The surface our nanobody covers is mostly beta strand, with an adjoining loop, and it offers hydrophobic side chains, some positive charges and backbone available for hydrogen bonding. It belongs to a thermonuclease family protein from Akkermansia. All the structures and binding effects here are computed, not measured.

Here is the target: MAFAESIRGVVINVIDGDTVILLEKTPEQMRTHRIRLEGIDAPERGQDGYEGAKKYLEKLIWGETVTVRYTENDRYGRILGEIWHGKMFVNEEMVKEGWAWIYKNFWNLYT

And here is the starting nanobody: QVQLQESGGGLVQAGGSLRLSCAASGTISSIDPMGWYRQAPGKQREWVAGIFSGVGAEYADFVKGRFTISRDNAKNTVFLQMNSLKPEDTAVYYCNRISPSGETGETPWGKGTQVTVSS

Backbone model:
Amino acid sequence: MAFAESIRGVVINVIDGDTVILLEKTPEQMRTHRIRLEGIDAPERGQDGYEGAKKYLEKLIWGETVTVRYTENDRYGRILGEIWHGKMFVNEEMVKEGWAWIYKNFWNLYT
Amino acid sequence: QVQLQESGGGLVQAGGSLRLSCAASGTISSIDPMGWYRQAPGKQREWVAGIFSGVGAEYADFVKGRFTISRDNAKNTVFLQMNSLKPEDTAVYYCNRISPSGETGETPWGKGTQVTVSS
Repeated sequence: MAFAESIRGVVINVIDGDTVILLEKTPEQMRTHRIRLEGIDAPERGQDGYEGAKKYLEKLIWGETVTVRYTENDRYGRILGEIWHGKMFVNEEMVKEGWAWIYKNFWNLYT
Repeated sequence: QVQLQESGGGLVQAGGSLRLSCAASGTISSIDPMGWYRQAPGKQREWVAGIFSGVGAEYADFVKGRFTISRDNAKNTVFLQMNSLKPEDTAVYYCNRISPSGETGETPWGKGTQVTVSS
């Protein structure tokens, strides 16, 4: 099994084309998480396509409830995860629409 | 040092309204996400509503439509307008900052404000 955890929450901010802030709500607590879309790379600030990728991801999930599946955090404390909006695999959607590309170690997951 | 002062609670009949206030002091800024929580006797504290600069507000399913969270950034104050109150809303209500995962310091809870809804 490639995953061990999942979080369901609302996307309350889109930082760029591969990073979002998720609000997790449990019965007792609200907590935010920084989510990095695993396996893809989007343009960084100052690169061509930065605003377009950011806005496209906003169109897909900003303000929406999503499920994030993950196994690890990176060294900066971000969850490295797959974002699912219903049946839509958001990481893949960003690649299919030309706003992001597959990170080299993840070719089998997306191809 | 951060302090949270809740006020506006009281005794009200079912169907009534109350407006809760949460004055924040110290290092809480007007852009920090803020939330309301409640705790009834013998139960765990549960979240009620949250307010965020980007998305607006989120509500627990059980209170959605009856309560409205808002904030006055100039006064660093958060409000909870509570309408159509029910006996099951009886609890002590608390506000607090909504923390990011992995944050090492916790903002202490205030004393809360009692809301009692009679049938």

We number each chain sequentially, without an antibody scheme. At the outset, binder framework residue W47 lies against target K25, P27, Q29 and M30. The binder's CDR2 loop covers target I12 and L23, while CDR3 pairs with the backbone of target T32. Each design is built on the best so far, which we call the template.

We begin with E to A at position 58 and I to Y at position 98. This variant loses predicted affinity. Alanine cannot keep the CDR2 glutamate's salt bridge to target K25, and tyrosine puts a large ring where the CDR3 isoleucine meets target M30. Either could matter, but the variant has no reliable pose to inspect.

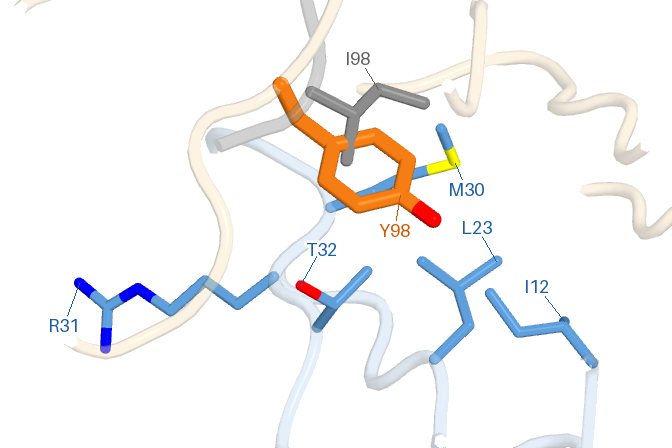
I to Y at position 98, with the old side chain in gray, the new in orange, and target residues including M30 and R31 in blue. The close-ups each come from a single predicted structure, whose polar contacts are dashed; the text follows the consensus of the predictions, so the two can differ.

Next come G to R at position 50 and I to V at position 98. Note that these are expected to weaken the complex. The new geometry is uncertain, but arginine may crowd the spot where the CDR2 glycine grazes target M30, and valine offers that methionine less surface.

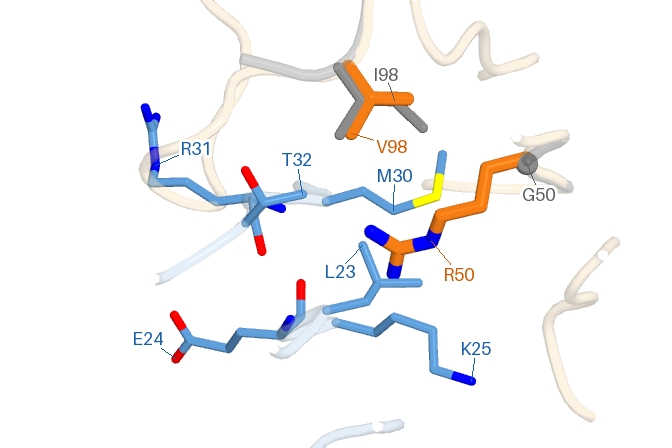
G to R at position 50 and I to V at position 98, overlaid on the template's pose by target L23 and M30.

With G to L at position 54 and S to R at position 101, predicted binding heads downward. In the template, the glycine brushes target W62, and the serine hydrogen-bonds to target T32 and H33. Both replacements add bulk, though without a dependable pose we cannot locate the trouble.

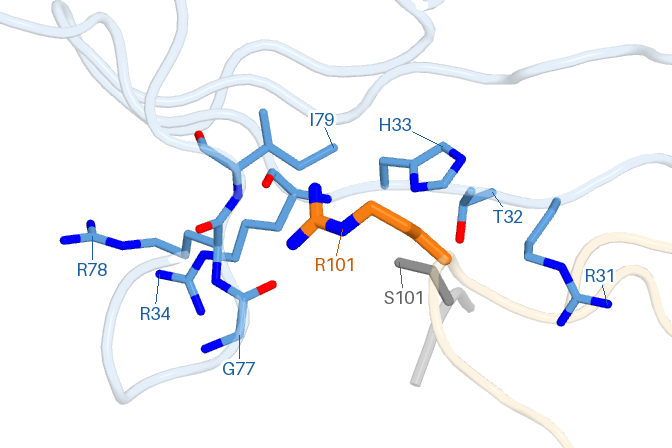
S to R at position 101, overlaid on the template's pose by target T32 and H33.

Now take E to R at position 58 and S to F at position 101. Judged against the template, they diminish predicted binding. The placement is unresolved, but arginine might repel target K25, and phenylalanine has no side-chain hydrogen bond to offer target H33.

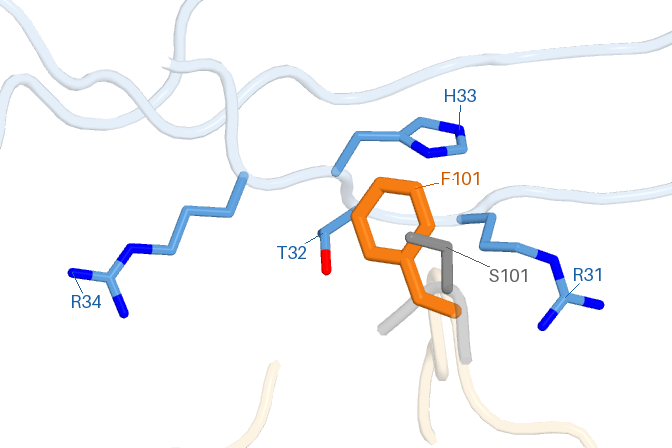
S to F at position 101, overlaid on the template's pose by target R31 through R34.

Once G to A at position 35 and P to R at position 100 are in the sequence, affinity is predicted to be higher. The CDR1 alanine only grazes target M30, as glycine does. In CDR3, proline's light touch on target R31 and T32 gives way to a positive charge near target R34, itself positive. These contacts do not explain the gain. Both replacements enter the template.

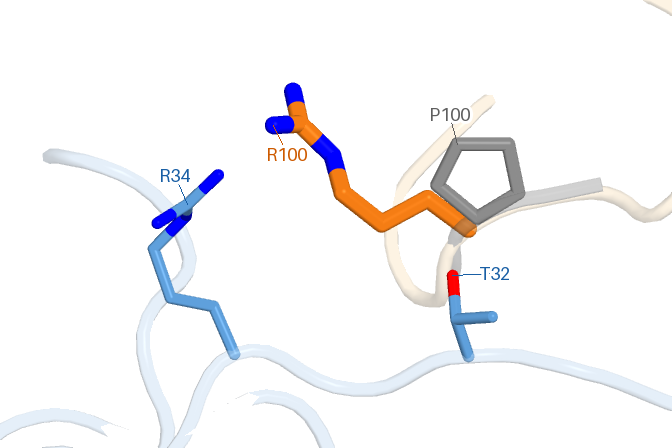
P to R at position 100, with target T32 and R34.

For this updated binder, E to F at position 58 and S to Q at position 101 greatly hinder modelled binding. Phenylalanine cannot pair with the charge of target K25, and glutamine may be too long to copy serine's bond to target H33. No trustworthy pose settles the matter.

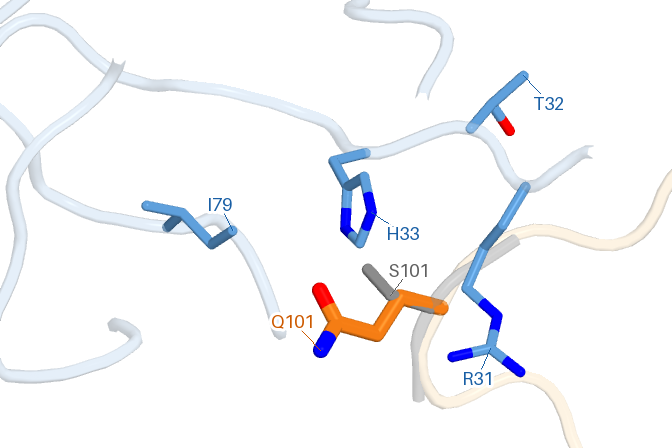
S to Q at position 101, with target R31, T32, H33 and I79.

The variant with F to L at position 52 and I to W at position 98 loses much of its predicted affinity. It removes a ring from target I12 and L23 and adds a larger one where isoleucine meets target M30 and R31. Crowding there is plausible, though the structure is uncertain.

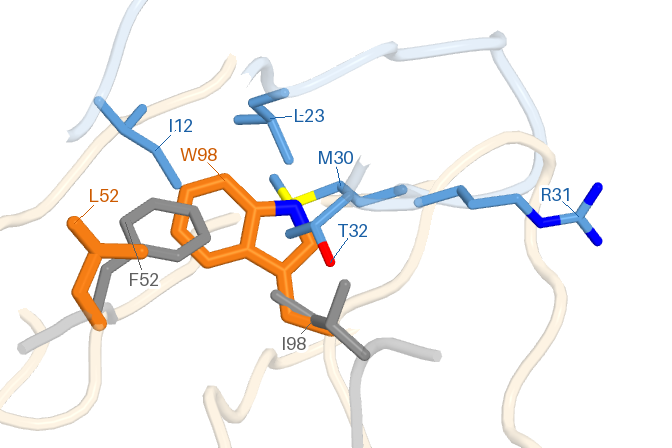
F to L at position 52 and I to W at position 98, overlaid on the template's pose by target I12, L23 and M30.

Then we have A to L at position 35 and S to N at position 99, which are expected to weaken the complex severely. No clear pose emerges. Leucine may not fit beside target M30, or asparagine may disturb the backbone pairing that serine makes with target T32.

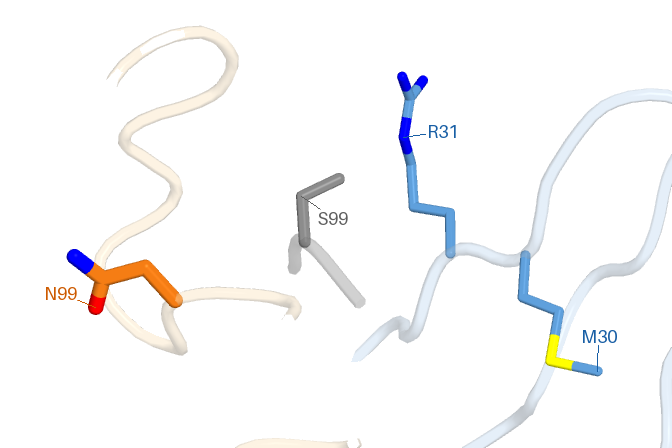
S to N at position 99, overlaid on the template's pose by target M30 and R31.

For E to Q at position 58 and S to R at position 101, predicted binding stays about level. Glutamine still rests on target L23 and trades the salt bridge to target K25 for a hydrogen bond. Arginine keeps the backbone bond to target T32 and reaches target Y70 and I79, but loses the hydrogen bond to target H33. Binder positions 98 and 101 also stop packing against target R31. Gains and losses may cancel, and the template stands.

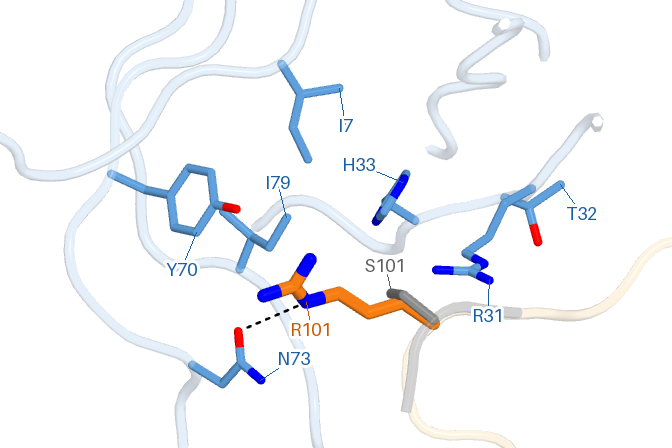
S to R at position 101, with target T32, H33, Y70 and I79.

Against that template, V to L at position 55 and E to D at position 58 diminish computed binding. In CDR2, leucine adds target G63 to valine's contacts with target I12 and W62, but the backbone bond to I12 disappears. Aspartate holds the salt bridge to target K25 yet lets go of target L23, so charge alone may not suffice.

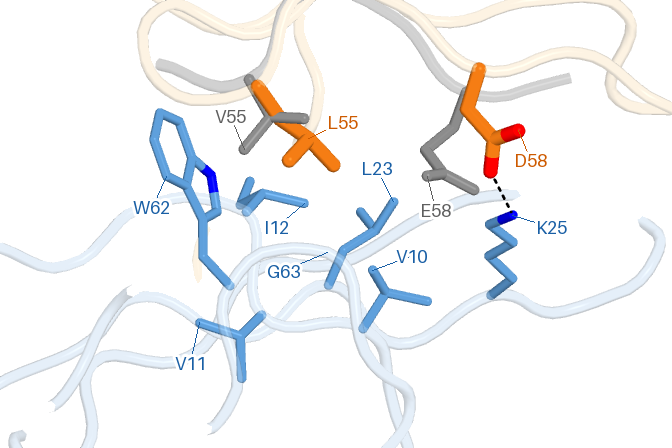
V to L at position 55 and E to D at position 58, with target I12, L23, K25 and W62.

Once F to V at position 52 and V to W at position 55 are in place, predicted affinity is far higher. Valine gives up phenylalanine's packing against target I12 and L23, now only skimming I12. Tryptophan loses the backbone bond to I12 but spreads across target V10, I12, W62 and G63. Its broad ring plausibly suits this hydrophobic patch, although we cannot divide the credit. Both replacements carry forward.

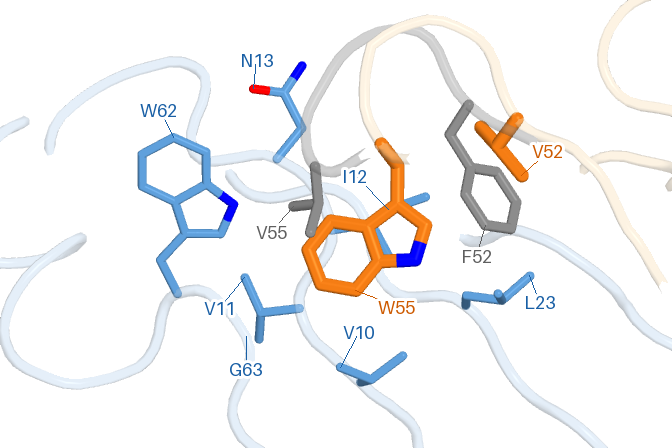
F to V at position 52 and V to W at position 55, with target V10, I12, L23 and W62.

For this binder, G to F at position 50 and W to V at position 55 strongly hinder predicted binding. Phenylalanine gains contact with target L23 and M30, while valine surrenders target V10 and G63. Other contacts shift too: binder Y37 and Q44 engage target E28, binder W47 loses target T26 and Q29, and binder E58 leaves target L23. The new contacts apparently fail to compensate.

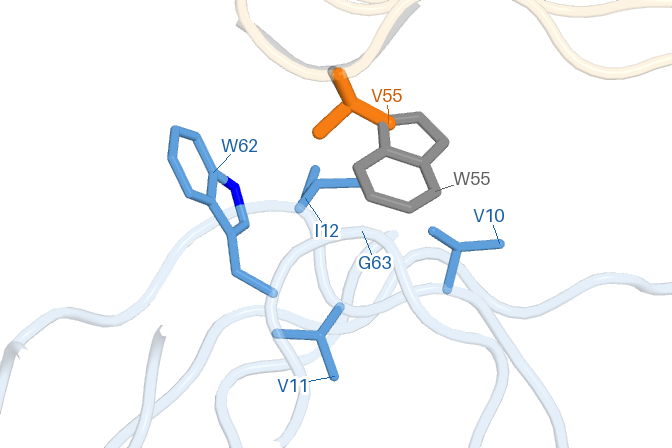
W to V at position 55 by target V10, I12 and W62, with the template laid onto the new pose.

The next design carries A to E at position 35 and W to Y at position 55, and it loses predicted affinity heavily. With no reliable pose, we can only infer that a charge sits poorly near target M30, or that tyrosine covers too little of tryptophan's patch.

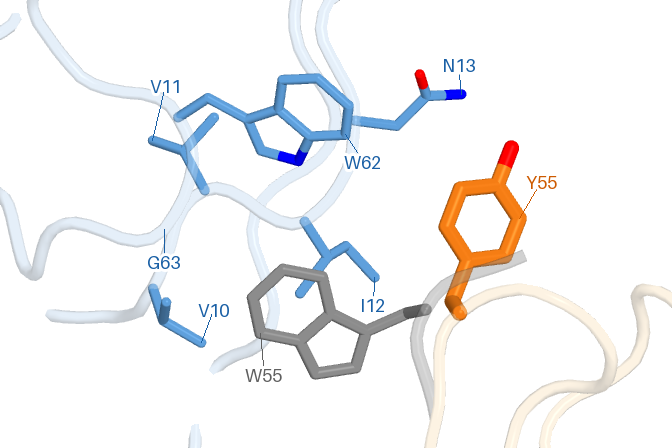
W to Y at position 55, overlaid on the template's pose by target V10, I12 and W62.

Consider R to S at position 100 and S to G at position 101, expected to weaken the complex greatly. Serine removes the like charge near target R34 but only brushes target R31 and T32. Glycine keeps the backbone bond to T32 while losing both packing and hydrogen bonding with target H33. That loss, or a floppier loop, may be responsible.

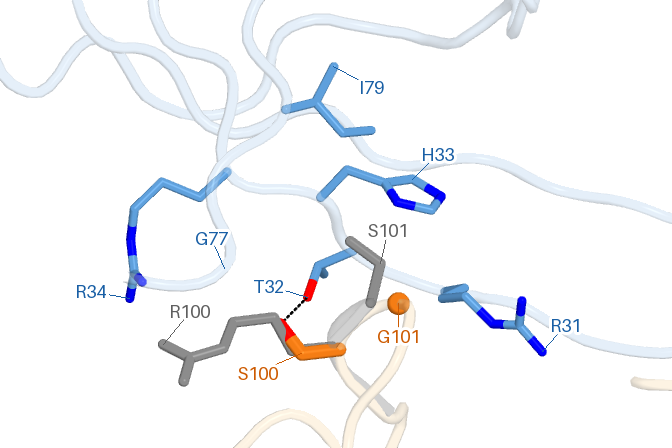
R to S at position 100 and S to G at position 101, with target T32, H33 and R34.

With A to I at position 35 and S to T at position 101, the predicted direction for binding is steeply downward. Both new side chains branch close to the backbone, which might be awkward beside target M30 and H33 respectively. Their actual placement is uncertain.

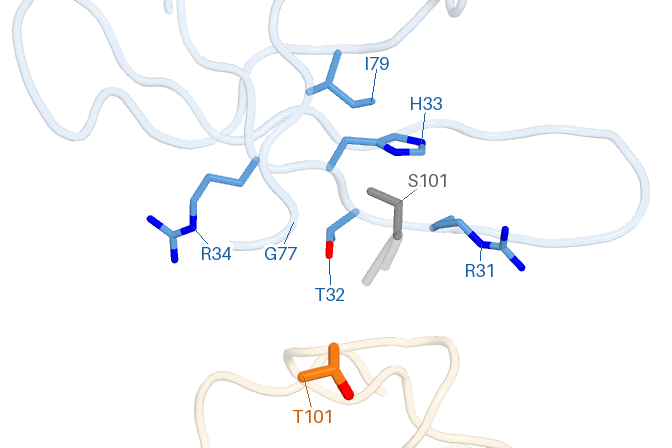
S to T at position 101, overlaid on the template's pose by target T32 and H33.

Judged against the template, W to V at position 55 and R to P at position 100 give much poorer modelled binding. Both restore starting residues, yet no convincing pose results. With valine also at position 52, the binder may lack a ring to cover target I12, though proline could contribute.

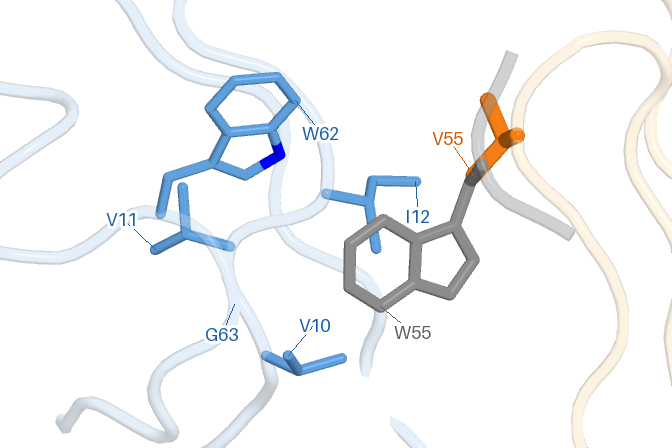
W to V at position 55, overlaid on the template's pose by target V10, I12 and W62.

Once we have W to Q at position 55 and E to D at position 58, expected affinity is far lower. The pose is in doubt, but polar glutamine seems a poor match for target V10 and I12, and aspartate may again fall short of target L23.

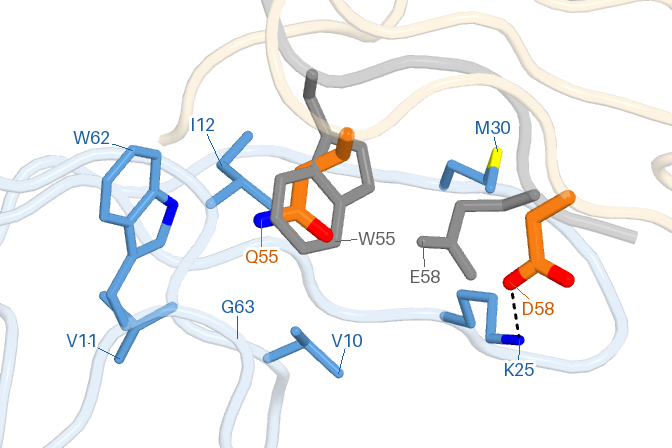
W to Q at position 55 and E to D at position 58, with target I12, K25 and W62.

For this binder, A to Q at position 35 and W to M at position 55 sharply hinder predicted binding. Glutamine may crowd target M30, and methionine, though hydrophobic, lacks a flat face to spread over target V10, I12 and W62. We have no firm structure to check either idea.

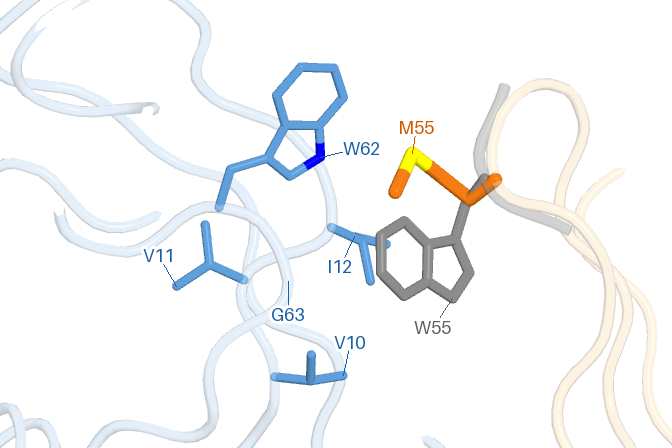
W to M at position 55, overlaid on the template's pose by target V10, I12 and W62.

The best design overall therefore carries A35, V52, W55 and R100. It is predicted to bind far better than the start, with moderate confidence in its interface.

Here is its sequence: QVQLQESGGGLVQAGGSLRLSCAASGTISSIDPMAWYRQAPGKQREWVAGIVSGWGAEYADFVKGRFTISRDNAKNTVFLQMNSLKPEDTAVYYCNRISRSGETGETPWGKGTQVTVSS

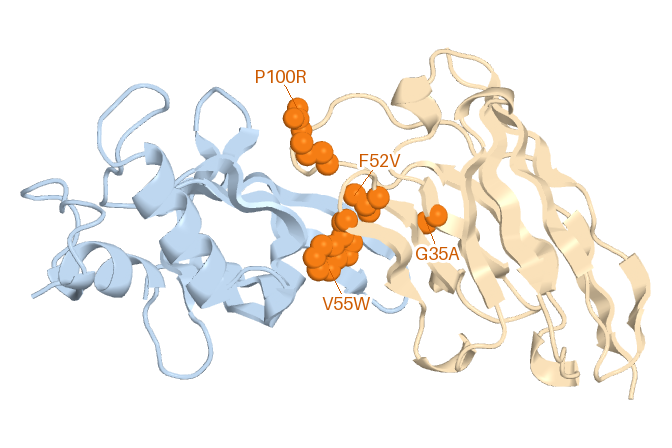
The whole final complex, with the target pale blue, the binder pale orange and side chains that differ from the start as orange spheres.

So what does this target want? Every replacement comes paired with another, so our preferences for single positions are inferences. The predictions favor tryptophan at binder position 55, over target V10, I12, W62 and G63, together with valine at 52. They retain binder W47 along the loop at target P27, with binder Y37 nearby, though neither is varied. At binder position 58 they favor a side chain that both reaches target L23 and bonds to target K25, meaning glutamate or perhaps glutamine.

In CDR3, they favor isoleucine at 98 against target M30 and R31, and serines at 99 and 101 pairing with the backbone of target T32. Position 101 should also engage target H33, and arginine is tolerated there in one pairing. Binder R100 belongs to the favored set despite its like-charged neighbor. The predictions steer us away from anything larger than alanine at binder position 35, bulk at 50, aromatic rings at 98, a shortened or positive side chain at 58, and giving up the tryptophan at 55.